Interviewer: The target is the DUF234 domain-containing protein from Campylobacter canadensis.

Target sequence: MFTSNYTRFYFYFLKPNEKLILNDKERAFNKIINNFSEYLSFIYELVACEYAQNKFNIFNVSSIWGKDYECDIYYNNDDFCLLGEVKYKGKKICLKTLNELINKAKLLNLKVDYYLLFSNSGFSNNLLANKNNNVLCKDIFSFKEFL

Starting minibinder: MKEEEKKELASEISKLLLEASAKNGEKKAEEIFEKFIKKYIDEVAEKGEDGVYDVLLDFIEELKEFLK

Predicted structure:
């Protein structure tokens, strides 16, 4: 499952542009480069889910989507529940982000065992000072063992 | 080159690009990616699908060397 998602590099950048490359190299180059940052953001989300699977020895950690909510990291069974957010770009993850995630847990009627926050830009001091022990703050270097 | 092999190489490239961006900044990772895409485009234009495998392998090695 996750291996097929990582092959999106090939199917997002390489395969669809083969005909364009033959007709207009400059246009193909610009199209590919313009999507690079968005692609890395997506890959970061997938790697964060893979980290959670390895850390907790579980399967099928993924994002979830609803009409009025989205979570980047989700896992739930009768015994164990994870919920999380992934920020590749932008500002540090702050306490507001954590509170929004907790509110999503209430909306979904979930008893969350761990909240996972993944940031490439870091975490605010207010968040780190005020979070409960079941809130895990991780960066890309936490992924080193399986990258 | 078989489709499965392309998928495996693309999967490895994706993880290496993310690591490069995290360790050295996205701007550096994008510079490496741009260099690769220019080579990829030239190779596909000249050789079509027959040139893809070698270019992907070369990129993986370049990324691994950058990350040393």
């Amino acid at each position: 499952m996750f291996t097929s998602n990582y092959t999106r590099f090939y199917f997002y950048f390489l395969k669809p542009n083969e005909k364009l490359i033959l007709n207009d190299k400059e246009r193909a180059f610009n199209k590919i480069i313009n999507n690079f940052s968005e692609y890395l953001s997506f890959i970061y989300e997938l790697v964060a889910c893979e980290y959670a699977q390895n850390k907790f020895n579980i399967f099928n950690v993924s994002s979830i989507w609803g009409k009025d909510y989205e979570c980047d990291i989700y896992y739930n069974n009768d015994d164990f529940c994870l919920l999380g957010e992934v920020k590749y770009k932008g500002k540090k993850i702050c306490l507001k982000t954590l509170n929004e995630l907790i509110n999503k847990a209430k909306l979904l009627n979930l008893k969350v065992d761990y909240y996972l926050l993944f940031s490439n830009s870091g975490f605010s001091n207010n968040l780190l000072a005020n979070k409960n022990n079941n809130v895990l703050c991780k960066d890309i270097f936490s992924f080193k063992e399986f990258l | 080159m078989k489709e499965e092999e392309k998928k495996e190489l693309a999967s490895e490239i994706s993880k290496l690009l993310l690591e490069a961006s995290a360790k050295n900044g996205e701007k550096k990772a994008e510079e490496i990616f741009e260099k690769f895409i220019k080579k990829y485009i030239d190779e596909v234009a000249e050789k079509g699908e027959d040139g893809v495998y070698d270019v992907l392998l070369d990129f993986i090695e370049e990324l691994k060397e950058f990350l040393k």

Designer: All structures and binding effects here are computed, not measured, and could be wrong.

Interviewer: The binder's Glu3 grazes target Tyr10 and Phe11, and its Glu30 rests on target Phe36. Briefly, what do Glu3Asp and Glu30Asp together do to binding?

Designer: They are predicted to impair it, so the starting design remains the current lead. Asp3 only brushes Phe11 and Asp30 hardly reaches Phe36. The shorter acids probably cover these rings less well.

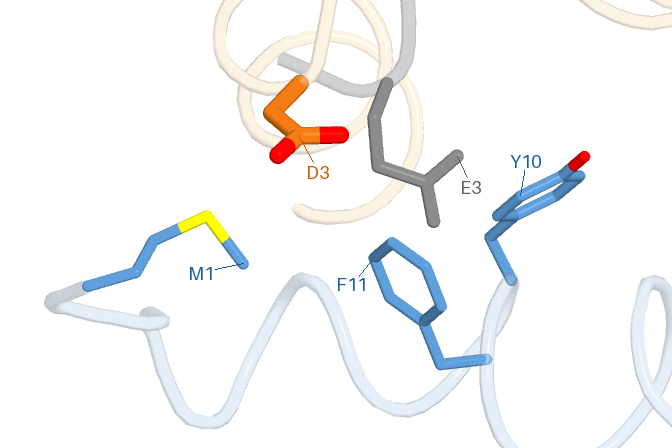
Glu3Asp near target Tyr10 and Phe11, with the old side chain gray, the new one orange and target residues blue. Dashes in these pictures mark polar contacts in a single prediction; the text counts only contacts that most of the models share.

Interviewer: Binder Leu18 nestles among target Ile43, Tyr44, Val47, Tyr88 and Ile140, while Glu34 lies against target Phe29 and Ile33. Does the Leu18Ser, Glu34Phe mutant bind more tightly than the current lead?

Designer: No, predicted binding is weaker. Phe34 keeps the same partners, but Ser18 only skims Ile43 and Val47. A small polar residue likely leaves this hydrophobic pocket underfilled.

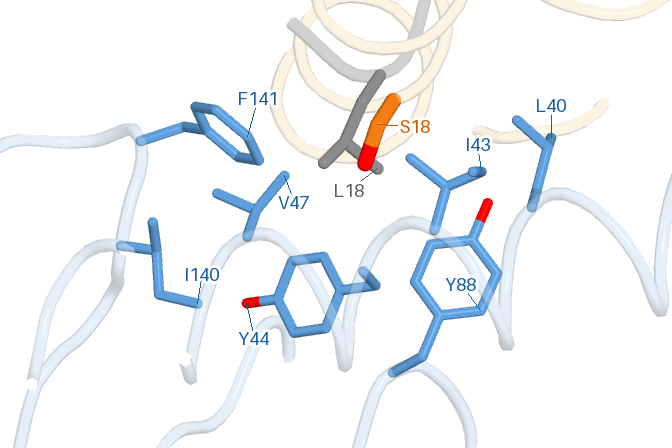
Leu18Ser among target Ile43, Tyr44, Val47, Tyr88 and Ile140.

Interviewer: Binder Lys6 touches target Tyr10, and Lys7 touches target Thr7 and Phe11. Is the Lys6Arg, Lys7Val mutant a stronger binder?

Designer: No, it is modelled as equivalent and is not kept. Arg6 adds a hydrogen bond to Tyr10 and Val7 also reaches that ring, but these additions apparently count for little.

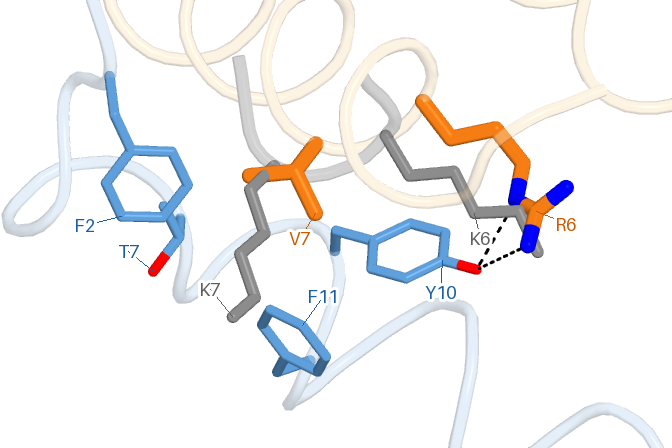
Lys6Arg and Lys7Val beside target Thr7, Tyr10 and Phe11.

Interviewer: Binder Lys38 leans on target Phe29, and Glu62, in the third helix, has no steady target contact. What happens with Lys38Arg and Glu62Lys?

Designer: Predicted binding increases, and this mutant becomes the current lead. Arg38 keeps Phe29 and forms a salt bridge with target Glu26, while Lys62 makes no lasting contact. The bridge is the plausible reason, though neither mutation is tested alone.

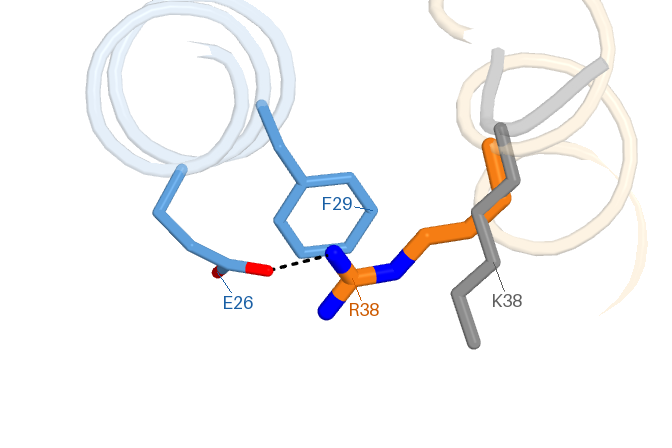
Lys38Arg with target Glu26 and Phe29.

Interviewer: Binder Glu30 still rests on target Phe36. Is Glu30Leu a gain or a loss?

Designer: A predicted gain, and it joins the current lead. Leu30 packs against both Ile33 and Phe36 of the target. This nonpolar patch seems to prefer a hydrocarbon side chain to an acid, which also fits the earlier result with Asp30.

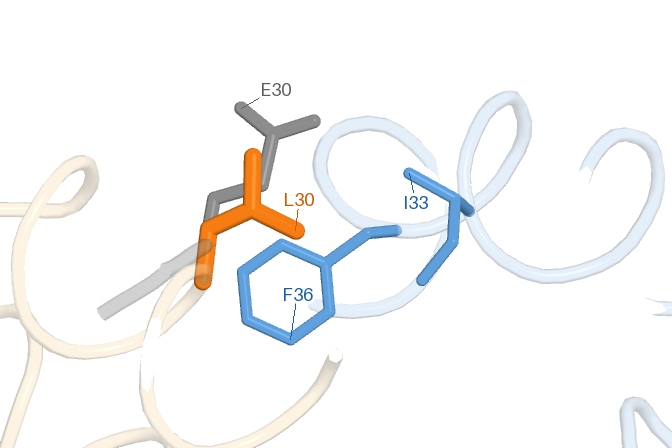
Glu30Leu against target Ile33 and Phe36.

Interviewer: Binder Ser11 sits against target Tyr6, and Ala22 against target Phe141. Would Ser11Phe with Ala22Tyr be a step backward?

Designer: Yes, modelled binding worsens. Both rings keep those partners, and Tyr22 adds target Asn120, but binder Ser14 loses its hydrogen bond to the Tyr6 backbone. The extra bulk may disturb how the first helix sits.

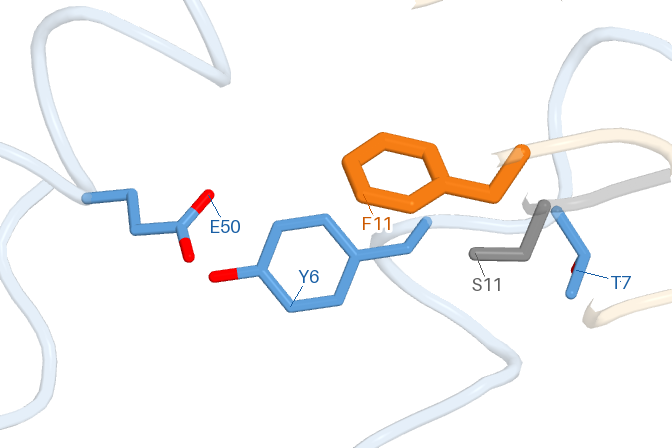
Ser11Phe near target Tyr6, Thr7 and Glu50.

Interviewer: Binder Glu26 hydrogen-bonds to target Ser37 and Tyr88 and pairs with Lys89. Binder Phe33 is surrounded by target Phe9, Phe13, Ile32, Ile33 and Phe36. How do Glu26Lys and Phe33Tyr affect binding?

Designer: They impair it severely in the prediction. Lys26 keeps the Ser37 bond but loses the Tyr88 bond and the salt bridge, and Tyr33 loses Phe13. A positive charge near Lys89 and a hydroxyl in an oily pocket could both be costly.

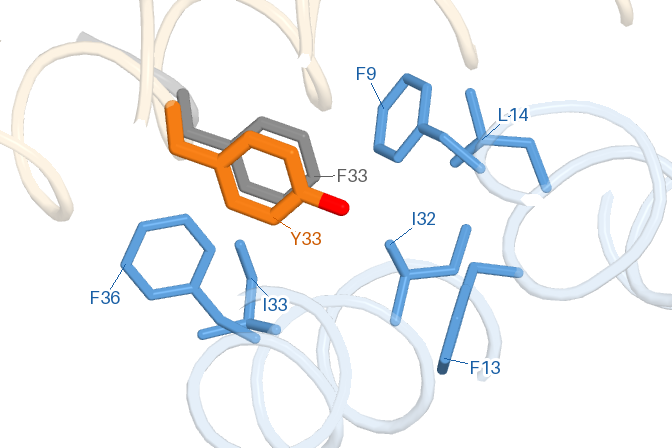
Phe33Tyr among target Phe9, Phe13, Ile32, Ile33 and Phe36.

Interviewer: Binder Ser14 hydrogen-bonds to target Tyr39 and the Tyr6 backbone, and Glu26 has its links to Ser37, Tyr88 and Lys89. Does the Ser14Glu, Glu26Arg mutant bind more tightly?

Designer: No, it is expected to bind far more weakly. Glu14 bonds to Tyr39 and the backbone of target Arg8 and Phe9, but Arg26 gives up the Lys89 bridge and the Tyr88 bond. Charge reversal at 26 is the shared suspect in this mutant and the previous one, although Glu14 may contribute.

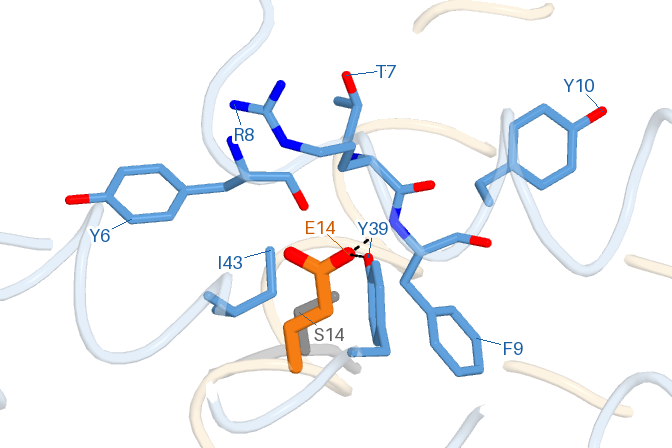
Ser14Glu near target Tyr6, Arg8, Phe9, Tyr39 and Ile43.

Interviewer: Binder Leu17 touches target Phe36, and Phe33 fills the pocket beside it. Is the Leu17Glu, Phe33Gln mutant stronger?

Designer: No, it is predicted to be much weaker, and the binder cannot be placed reliably enough to read its contacts. Swapping these hydrophobic side chains for polar ones probably undermines the core of the interface.

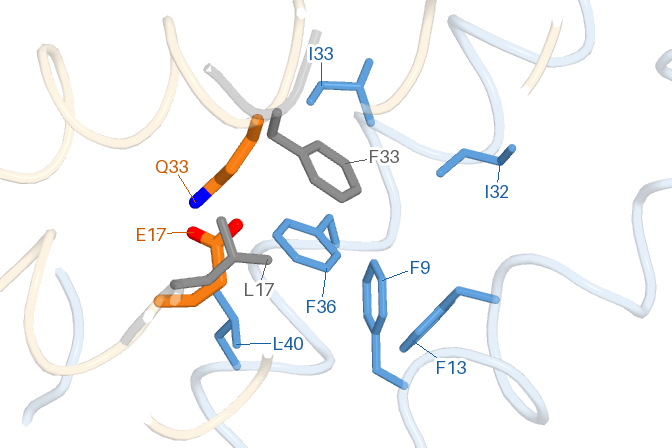
Leu17Glu and Phe33Gln with target Phe9, Phe13, Ile32, Phe36 and Leu40.

Interviewer: Back to binder Ser14, bonded to target Tyr39 and the Tyr6 backbone. What happens with Ser14Asp alone?

Designer: Computed binding stays put, and so does the current lead. Asp14 keeps the Tyr39 bond, touches target Ile43 and forms a salt bridge with target Arg8. It loses Tyr6, and binder Glu3 and Lys6 let go of target Tyr10, so gains and losses may cancel.

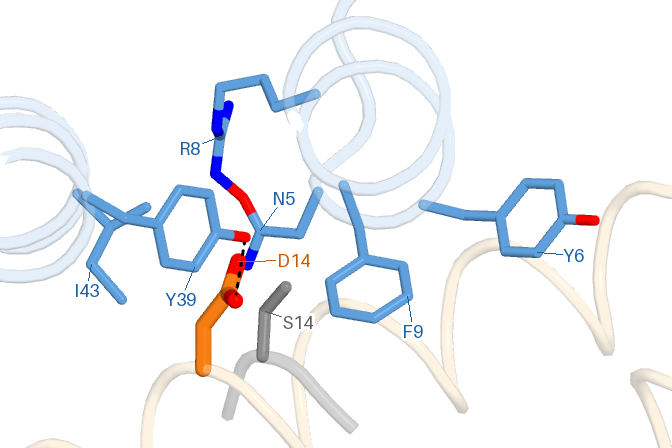
Ser14Asp near target Tyr6, Arg8, Tyr39 and Ile43.

Interviewer: Binder Lys15 lies along target Tyr6 and Phe146. Is Lys15Val a gain or a loss?

Designer: Seemingly neither; the prediction is a wash, and Lys15 stays. Val15 has no stable target contact, suggesting that the lysine's packing contributes little in this design.

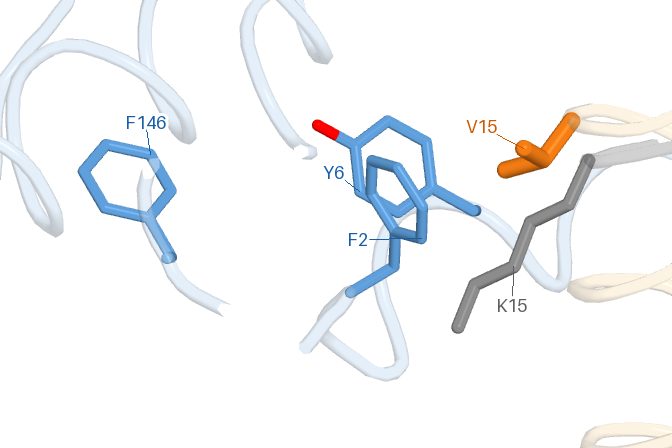
Lys15Val near target Phe2, Tyr6 and Phe146.

Interviewer: Binder Ile13 meets target Phe9, and Ala22 meets target Phe141. Would Ile13Tyr with Ala22Pro be a step backward?

Designer: Yes, a large one in the model. Tyr13 finds no steady partner, and Pro22 only grazes target Asn120. Proline lacks the backbone hydrogen that a helix needs, so it may distort the first helix, but either mutation could be responsible.

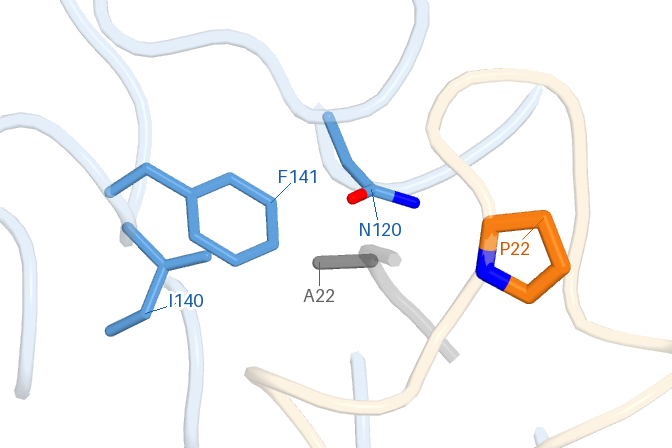
Ala22Pro near target Asn120, Ile140 and Phe141.

Interviewer: Binder Ser21 hydrogen-bonds to target Tyr88, and Lys15 still lies along Tyr6 and Phe146. What do Lys15Ile and Ser21Trp do to binding?

Designer: They are predicted to impair it. Ile15 touches target Phe2, and Trp21 spreads over target Tyr88, Lys89 and Asn120 without the hydrogen bond. Binder Leu18 also loses Tyr88. Since valine is tolerated at 15, the bulky tryptophan seems the likelier cause.

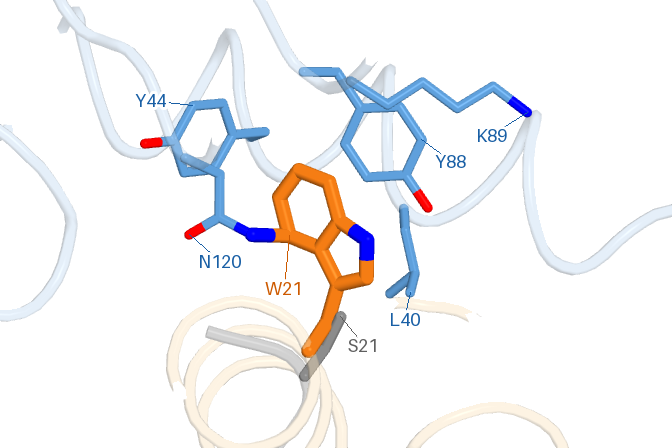
Ser21Trp beside target Tyr88, Lys89 and Asn120.

Interviewer: Binder Ile37 packs against target Phe29, Ile32 and Ile33, and Arg38 contacts target Glu26 and Phe29. Does the Ile37Phe, Arg38Ser mutant bind more tightly?

Designer: No, modelled binding is far weaker. Phe37 trades Ile33 for target Leu14, while Ser38 loses the salt bridge and scarcely reaches Phe29. The missing bridge and a poorly fitting ring may both matter.

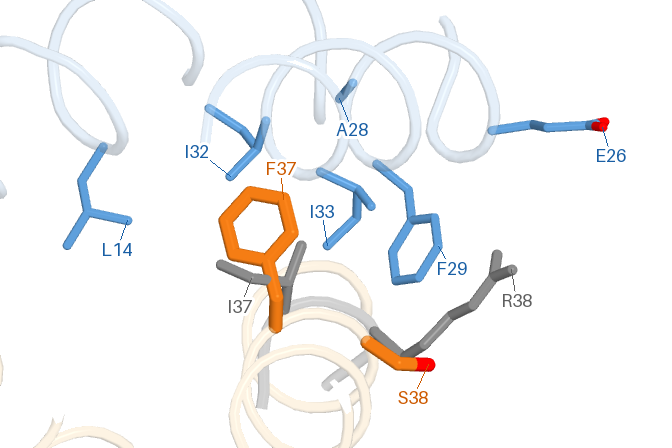
Ile37Phe and Arg38Ser with target Leu14, Glu26, Phe29, Ile32 and Ile33.

Interviewer: Binder Lys7 rests on target Thr7 and Phe11. Is the Lys7Met mutant stronger?

Designer: No, it is computed to be equivalent and is not adopted. Met7 touches the same residues, so the lysine's charge appears dispensable.

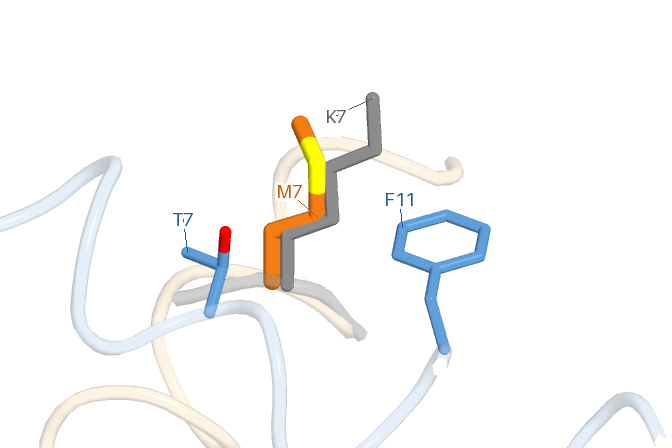
Lys7Met against target Thr7 and Phe11.

Interviewer: Binder Ala10 touches target Phe9 and Tyr10, and Ser14 bonds to target Tyr39 and the Tyr6 backbone. What happens with Ala10Tyr plus Ser14Asp?

Designer: Predicted binding increases, making this the current lead. The binder's new Tyr10 packs against Phe9, and Asp14 pairs with target Arg8 while holding Tyr39. Binder Lys15 now bridges to target Glu50, as it also does with Ser14Asp alone. Because that single mutation is neutral, the gain seems to need the tyrosine, alone or in combination. Its ring may cover Phe9 better than a methyl group can.

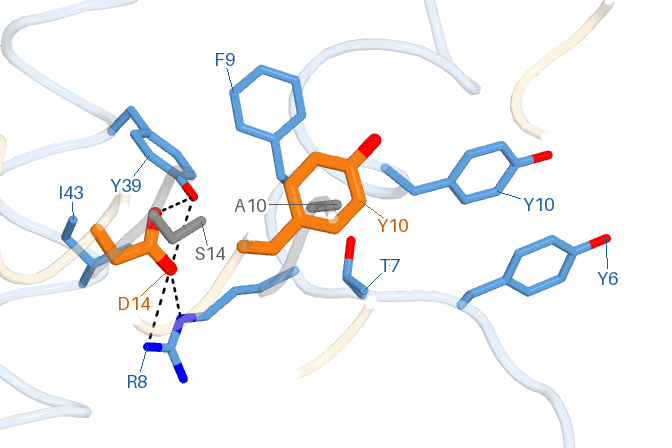
Ala10Tyr and Ser14Asp near target Arg8, Phe9, Tyr10, Tyr39 and Ile43.

Interviewer: Binder Leu17 touches target Phe36, while the binder's own Phe36 touches target Phe9. Are Leu17Val and Phe36Trp together a gain or a loss?

Designer: A heavy predicted loss. Val17 still reaches target Phe36, but Trp36 has no steady target contact. The larger ring may not fit, and valine is both shorter than leucine and less suited to a helix.

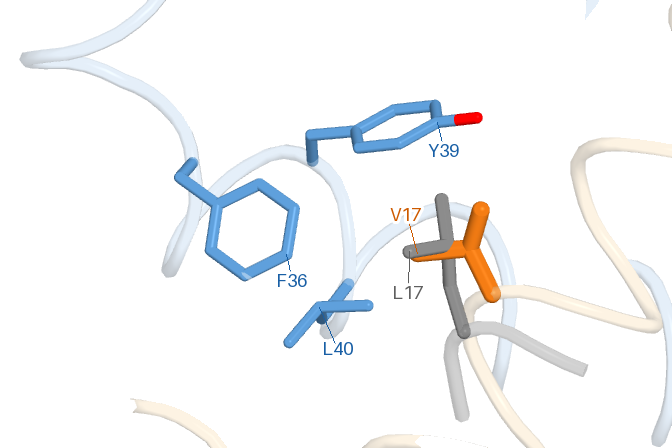
Leu17Val near target Phe36, Tyr39 and Leu40.

Interviewer: Binder Glu19 lies against target Ile140 and Phe141. Would Glu19Met be a step backward?

Designer: No, the prediction is more like standing still, so Glu19 remains. Met19 has the same partners, and the glutamate's carbon chain may already supply enough packing.

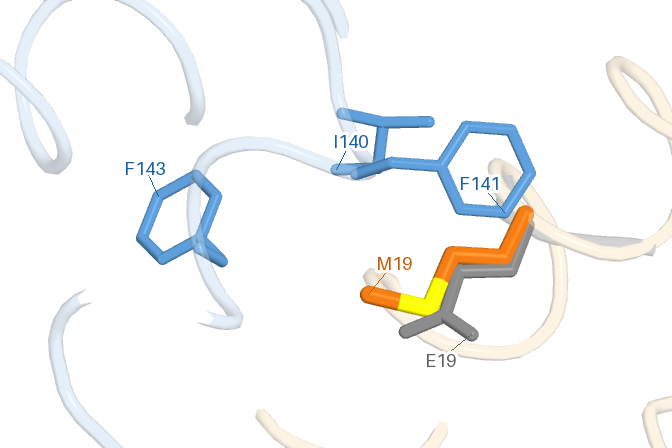
Glu19Met beside target Ile140, Phe141 and Phe143.

Interviewer: Binder Ser11 now has no steady target contact, and Ile41 sits among target Ile21, Lys25, Ala28, Phe29 and Ile32. What do Ser11Asp and Ile41Leu do to binding?

Designer: They have essentially no predicted effect, and the current lead stands. Asp11 hydrogen-bonds to target Asn5, and Leu41 keeps its neighbors except Lys25. The new bonds may do little more than replace bonds to water.

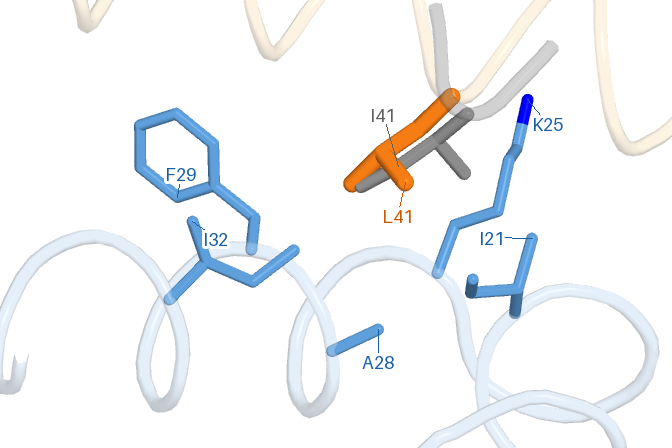
Ile41Leu among target Ile21, Lys25, Ala28, Phe29 and Ile32.

Interviewer: Which design is best overall?

Designer: The one carrying Ala10Tyr, Ser14Asp, Glu30Leu, Lys38Arg and Glu62Lys. It is predicted to bind far better than the starting design, with a confidently modelled interface.

Final sequence: MKEEEKKELYSEIDKLLLEASAKNGEKKALEIFEKFIRKYIDEVAEKGEDGVYDVLLDFIEKLKEFLK

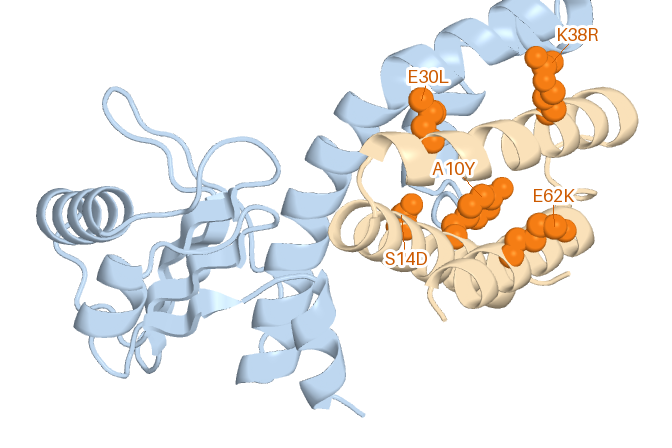
The final complex, with the target pale blue, the binder pale orange and the side chains that differ from the start as orange spheres.

Interviewer: What does this target want from a binder?

Designer: The predictions favor a hydrophobic core on the binder's first two helices. Leu18 fills the pocket around target Ile43, Tyr44 and Val47. Leu17, Leu30 and Phe33 gather around target Phe36, while Tyr10, Phe33 and the binder's Phe36 cover target Phe9. Aliphatic residues at binder positions 37 and 41 meet target Phe29 and Ile32.

Around that core, they favor matched polar groups: an acid at binder position 26 for target Lys89, arginine at 38 for target Glu26, and a small hydrogen-bonding residue at 21 for target Tyr88. Asp14 suits target Arg8, though it brings no gain alone. Binder positions 7 and 19 look tolerant.

They argue against polar residues in the core, a positive charge at 26, proline at 22, and larger rings at 21, 22, 36 or 37. Those warnings come from paired mutations, so the blame on any single position remains an inference.